# Nanobody variants against a glutaredoxin domain-containing protein from Methanomicrobiales

Target sequence: MPKGPQLIVYTLEHCPNCELLKGFLKKSGLKYSERDLSSAESLTELRINGVFVNEAPVLQKKDDFFTSADLFPSGKMDEGHLAKLISGD

Starting nanobody, numbered sequentially along the chain: QLQLVESGGGLVQAGGSMRLSCAASRNIYINEMGWHRQAPGKQRELVAKIVLGVIYYADSVKGRFTISRDNTKNTVYLQMNSLKVEDTAVYYCAAKAFWEDGLYWGQGTQVTVSS

In silico complex, binder last:
């Protein structure tokens, strides 16, 4: 069985919202790769795609990018919001 | 490519119960499964869905209907209790594969609630 496509989570050290996002993805059965947001490679990739942020996490699904403000608009975990946003619904 | 097969519909008296099932034909990543319904002369409306493990219900069925999913079988169920005549409709299974836009639909199953 081929594995499904991967997501990319851009994180920083000591990032509670990064841990919340990763936990949600894991329990949803979604595989992801983790990247250091502060790395030159990550910042370059984000900038090329028009993403100008200084806060983790950032979630990439294919060509779509979701910033921390997109993922946590209230500053708190809302699994209903995350599910709809990440599913594309 | 993805086919959804519903079962379990039929005729039931008001106040009764009925359980619908829907199985997906392929073992692919399906991030959303649920049920919509369409009564004669009305637009299709959401009944219930499960999106990445999060459950949603239409207000009209909350407390009476229960949706569940067996992820190992890509199968979704709808337990309908305390049925009302207003619940009469064709019920459609719907699913969304994670990396694809749009919903896949089953052929529908008739649920008729008689008073």
């Amino acid at each position: 069985m081929p594995k499904g496509p991967q997501l990319i989570v851009y994180t920083l050290e000591h990032c509670p919202n990064c841990e919340l996002l990763k936990g949600f993805l894991k329990k949803s059965g979604l595989k992801y790769s983790e990247r250091d947001l502060s790395s030159a490679e990550s910042l370059t990739e984000l900038r090329i795609n028009g993403v100008f942020v200084n806060e983790a996490p950032v979630l990439q699904k294919k060509d779509d990018f979701f910033t921390s403000a997109d993922l946590f608009p209230s500053g708190k975990m809302d699994e209903g919001h995350l599910a709809k946003l990440i599913s594309g619904d | 490519q993805l086919q959804l097969v519903e079962s379990g519909g039929g005729l039931v008296q008001a106040g009764g119960s009925m359980r619908l099932s829907c199985a997906a034909s392929r073992n692919i990543y399906i991030n959303e499964m649920g049920w919509h319904r369409q009564a004669p002369g009305k637009q299709r409306e959401l009944v219930a869905k499960i999106v990445l493990g999060v459950i949603y219900y239409a207000d009209s069925v909350k407390g009476r209907f229960t949706i569940s999913r067996d992820n190992t079988k890509n199968t979704v169920y709808l337990q309908m209790n305390s049925l009302k005549v207003e619940d009469t409709a064709v019920y459609y299974c719907a699913a969304k594969a994670f990396w694809e836009d749009g919903l896949y639909w089953g052929q529908g199953t008739q649920v008729t609630v008689s008073s």

All structures and binding outcomes here are predicted by computation, and none has been measured.

## Trial 1: W99V

The binder's CDR3 residue W99 lies against target P5, Q6, L7, K61 and K62. With valine there, predicted affinity is lower than for the starting design, which remains the parent. No reliable complex is modelled, perhaps because valine cannot span this broad patch.

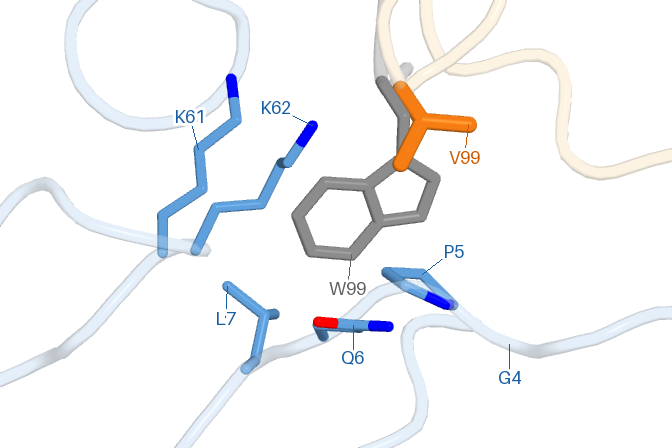
W99V near target P5, Q6, L7, K61 and K62, with the old side chain gray, the new one orange and target residues blue. The close-ups each come from a single predicted structure, whose polar contacts are dashed; only those that persist from model to model count as bonds in the text.

## Trial 2: K96N

In CDR3, K96 hydrogen-bonds to the backbone of target S87 and G88. Asparagine is predicted to be deleterious. The binder's placement becomes uncertain, and the shorter, uncharged side chain may be unable to replace those bonds.

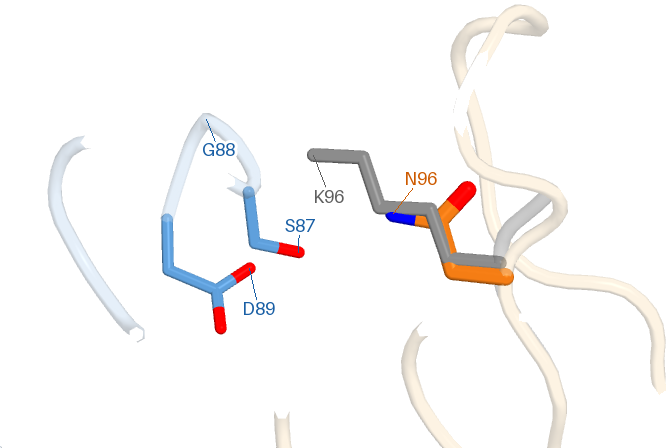
K96N beside target S87, G88 and D89.

## Trial 3: Y56F

CDR2 residue Y56 rests on target K84 and hydrogen-bonds to the G80 backbone. The phenylalanine variant outperforms in silico and becomes the parent. F56 packs against both residues, while binder V54 gains contact with target F24. The site appears to value ring packing above the hydrogen bond.

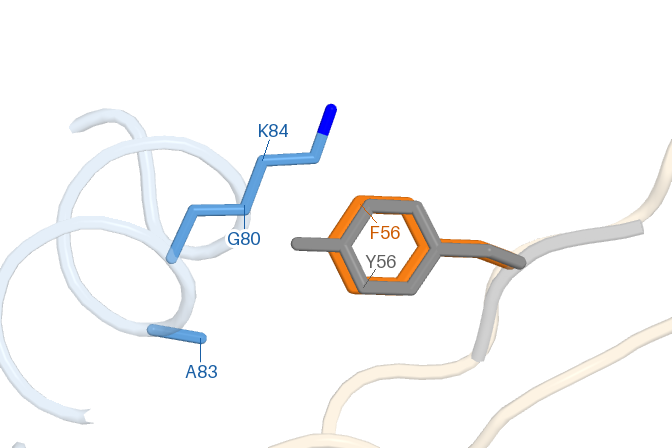
Y56F beside target G80, A83 and K84.

## Trial 4: F56S

Serine replaces the ring covering target G80 and K84. Predicted affinity is much lower. No dependable pose emerges, probably because a small polar group leaves this stretch of helix uncovered.

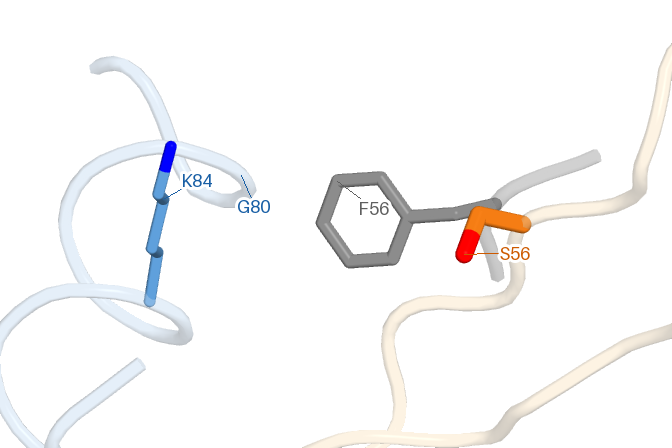
F56S with target G80 and K84.

## Trial 5: Y29R+L52F

CDR1 residue Y29 touches target L30 and hydrogen-bonds to the S28 backbone. CDR2 residue L52 sits among target F24, S28, L30, A83 and I86, with a backbone hydrogen bond to S28. The double variant is a poorer predicted binder.

R29 bonds to the backbone of target G29 instead. F52 gains target S87 but loses F24 and the S28 hydrogen bond, and binder V54 also loses F24. The rigid ring may fit less well than leucine, though neither replacement is isolated.

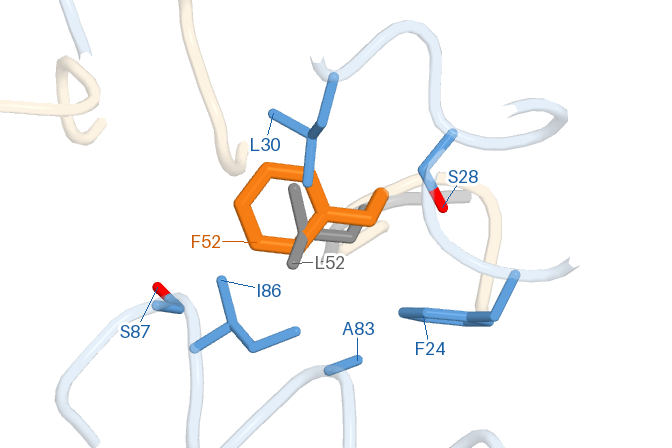
L52F among target F24, S28, L30, A83, I86 and S87.

## Trial 6: V54Y+F56Y

In CDR2, V54 contacts target F24, E79 and A83, while F56 covers G80 and K84. With tyrosine at both, the design is expected to be a much weaker binder. Its pose is unresolved. Position 56 reverts to a less favored residue, and Y54 may additionally crowd the target helix.

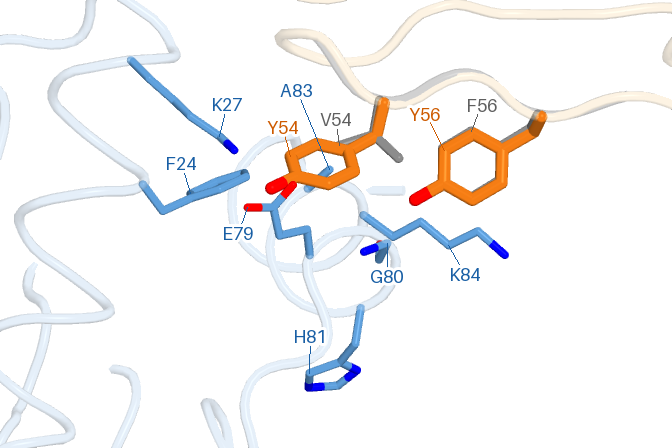
V54Y+F56Y laid onto the parent's pose, near target F24, E79, G80, A83 and K84.

## Trial 7: F56Y+K96L

These replacements alter the ring on target G80 and K84 and the lysine bonded to the backbone of target S87 and G88. The pair underperforms badly in silico. There is no trustworthy pose, but leucine's side chain cannot hydrogen-bond, which plausibly adds to the cost of restoring tyrosine.

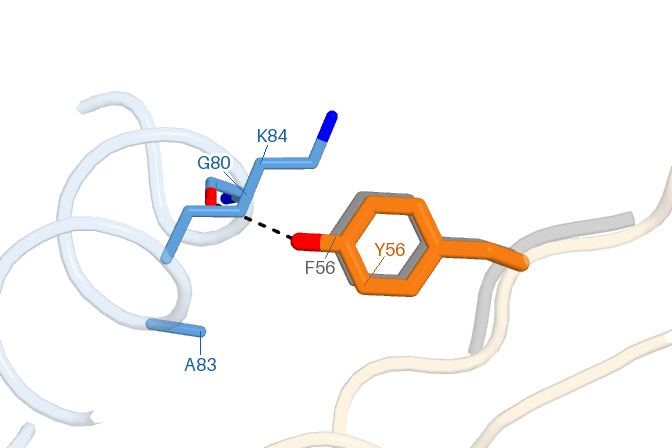
F56Y near target G80, A83 and K84.

## Trial 8: K49M+K96V

CDR2 residue K49 forms a salt bridge with target D89, and binder K96 bonds to the backbone just before it. Replacing both is predicted to be strongly deleterious. The binder cannot be placed with confidence. Two nonpolar side chains probably suit the target's acidic end poorly, although their separate effects are unknown.

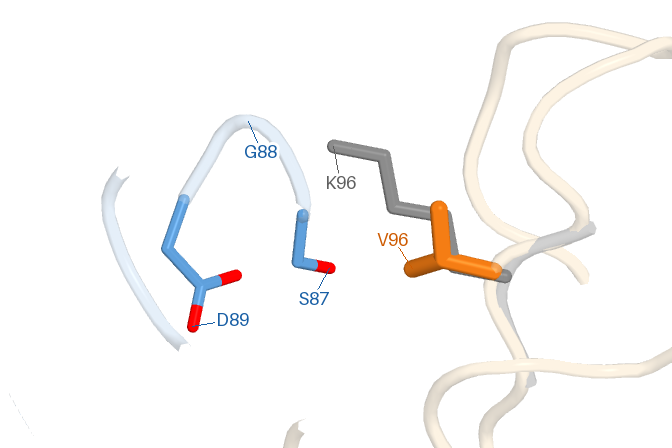
K96V laid onto the parent's pose, beside target S87, G88 and D89.

## Trial 9: V54Q

Glutamine replaces the valine that meets target F24, E79 and A83. The result is a far poorer predicted binder. With no reliable complex to inspect, a reasonable inference is that a longer, polar side chain disrupts compact nonpolar packing.

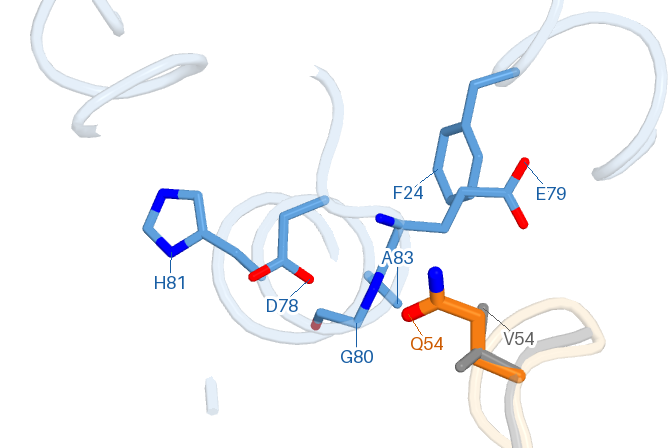
V54Q laid onto the parent's pose, near target F24, E79 and A83.

## Trial 10: V54R

The same valine, next to target F24, A83 and the acidic E79, becomes arginine. Predicted affinity is far lower. The pose is uncertain despite the opportunity for a charge pair. Tyrosine, glutamine and arginine are all larger and more polar than valine, suggesting that this position needs a small hydrophobic residue.

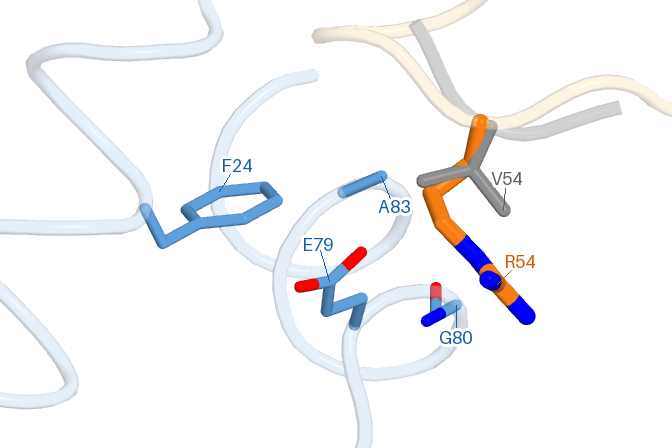
V54R near target F24, E79, G80 and A83.

## Trial 11: E32D

CDR1 residue E32 holds its negative charge close to target D89. Shortening it to aspartate is predicted to be highly beneficial, and this variant becomes the parent, retaining Y56F.

D32 remains near D89 but gains a hydrogen bond to target S87. Binder F98 regains a backbone hydrogen bond to target K61, while binder K96 loses its bond to target G88 and approaches the like-charged K61. Since the charge is unchanged, the benefit likely comes from geometry, with the shorter acid placed to meet S87.

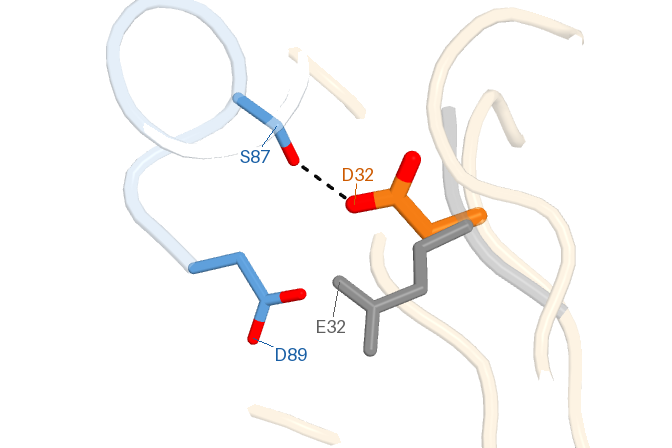
E32D beside target S87 and D89.

## Trial 12: N31T+F98E

N31 in CDR1 hydrogen-bonds to target S87. F98 in CDR3 nestles among target L7, L30, K61 and I86, with a backbone bond to K61. This variant is expected to be a much weaker binder.

T31 has no consistent contact and E98 only grazes target L30. Binder W99 loses target Q6 and K62 while gaining G4. A carboxylate in a largely hydrophobic site is a plausible cause, but this trial does not separate the replacements.

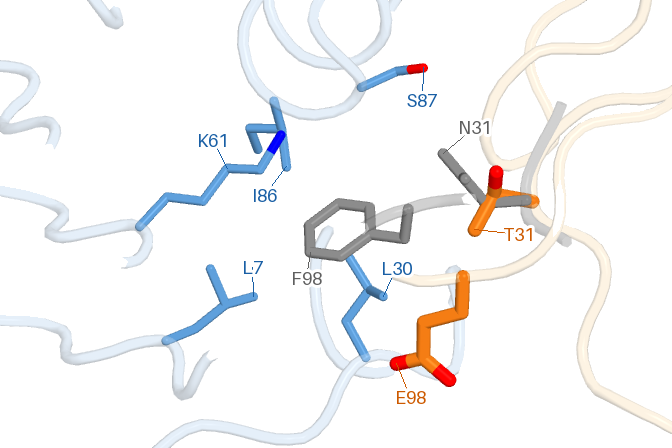
N31T+F98E with target L7, L30, K61, I86 and S87.

## Trial 13: Y29H

In the current parent, Y29 simply leans on target L30. Histidine is predicted to be neutral and is not carried forward. H29 makes no persistent contact, so the tyrosine's packing seems to contribute little.

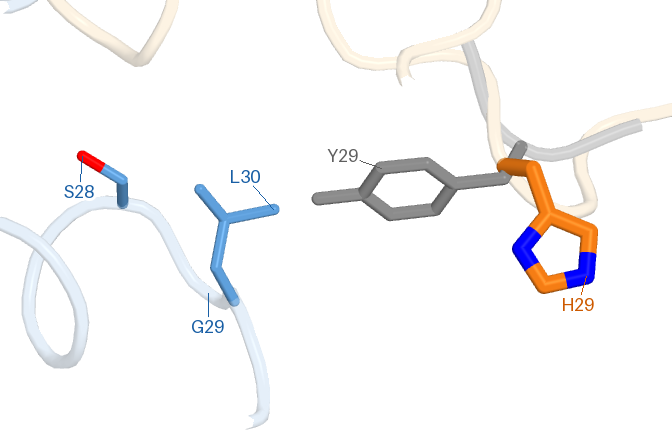
Y29H near target S28, G29 and L30.

## Trial 14: W99F

Binder W99 covers target P5, Q6, L7, K61 and K62, and now has a backbone hydrogen bond to K62. Phenylalanine underperforms in silico. F99 keeps all of these except P5, and binder L52 loses a contact with target S87. The smaller ring apparently covers too little of the patch.

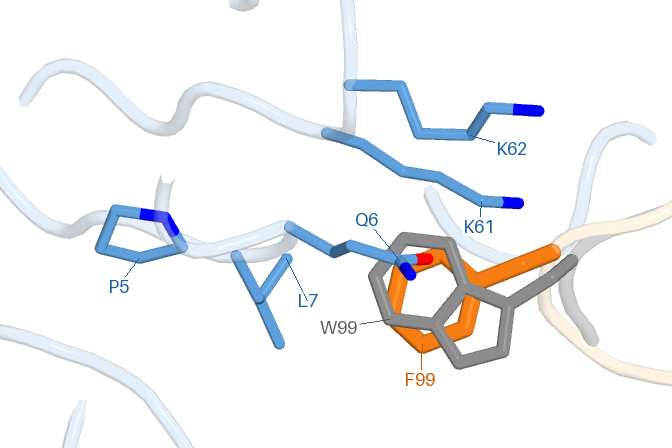
W99F against target P5, Q6, L7, K61 and K62.

## Trial 15: W99Y

Tyrosine replaces the same tryptophan on target P5 to L7, K61 and K62. Predicted affinity is much lower. Y99 merely brushes P5. Because phenylalanine keeps most of the contacts, the added hydroxyl may be hard to accommodate.

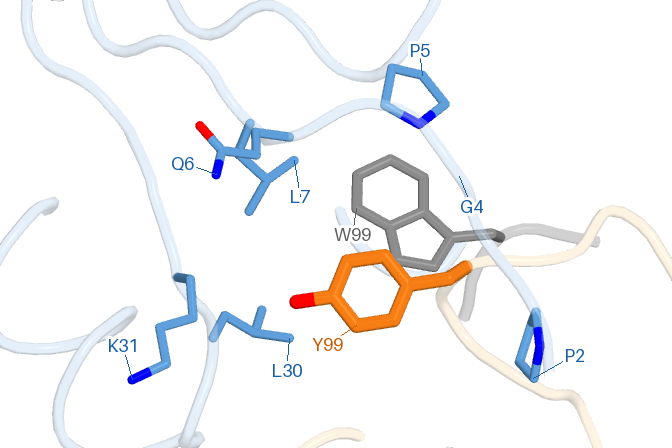
W99Y near target G4, P5, Q6, L7 and L30.

## Trial 16: K49H

Histidine replaces the lysine paired with target D89. The variant is a far poorer predicted binder. H49 has no stable contact, likely being too short and too seldom charged to maintain the salt bridge.

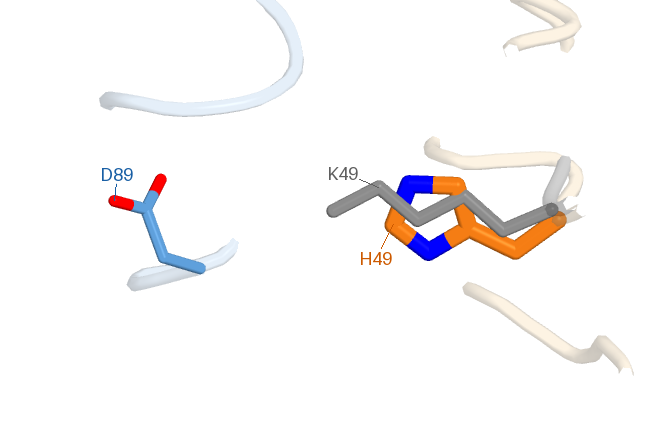
K49H with target D89.

## Trial 17: Y29H+N31T

In CDR1, Y29 rests on target L30 and N31 hydrogen-bonds to target S87. With both replaced, predicted affinity is higher, and the pair is kept.

H29 only skims target G29 and L30, and T31 lightly touches L30, so the contacts do not explain the gain. Y29H alone is neutral, which points to N31T or to the combination. The result also suggests that F98E drives the loss in trial 12.

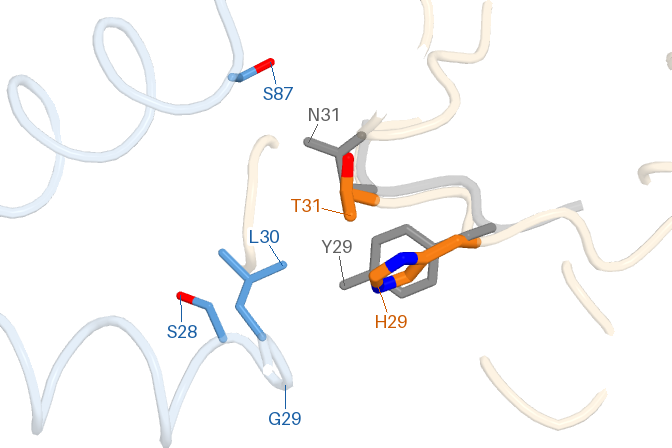
Y29H+N31T near target S28, G29, L30 and S87.

## The final design and what the target favors

The best design carries Y29H+N31T+E32D+Y56F and is expected to be a much stronger binder than the start. Its interface is modelled with confidence.

Final sequence: QLQLVESGGGLVQAGGSMRLSCAASRNIHITDMGWHRQAPGKQRELVAKIVLGVIFYADSVKGRFTISRDNTKNTVYLQMNSLKVEDTAVYYCAAKAFWEDGLYWGQGTQVTVSS

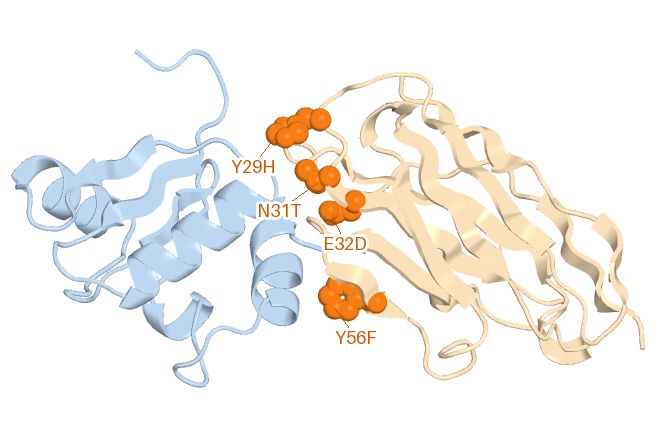
The final complex, with the target pale blue, the binder pale orange and side chains that differ from the start as orange spheres.

The predictions favor large aromatics in CDR3: F98 among target L7, L30, K61 and I86, and W99 across target P5 to L7, K61 and K62. Against the target helices, they favor closely sized nonpolar residues in CDR2: V51 on A83, L52 among F24, L30 and I86, V54 on F24, E79 and A83, and F56 on G80 and K84.

Near the target's C-terminus, the preferred side chains are polar. Aspartate at binder position 32 and lysine at 96 both hydrogen-bond to target S87. Lysine is also favored at 49, although its salt bridge to target D89 is not among the final model's contacts. Binder positions 29 and 31 are more tolerant, with histidine and threonine the best pair tried.

The predictions argue against shrinking binder W99, putting long or polar residues at 54, placing serine or tyrosine at 56, or removing either lysine. On the less direct evidence of paired replacements, they also disfavor an acid at 98 and a bulky ring at 52.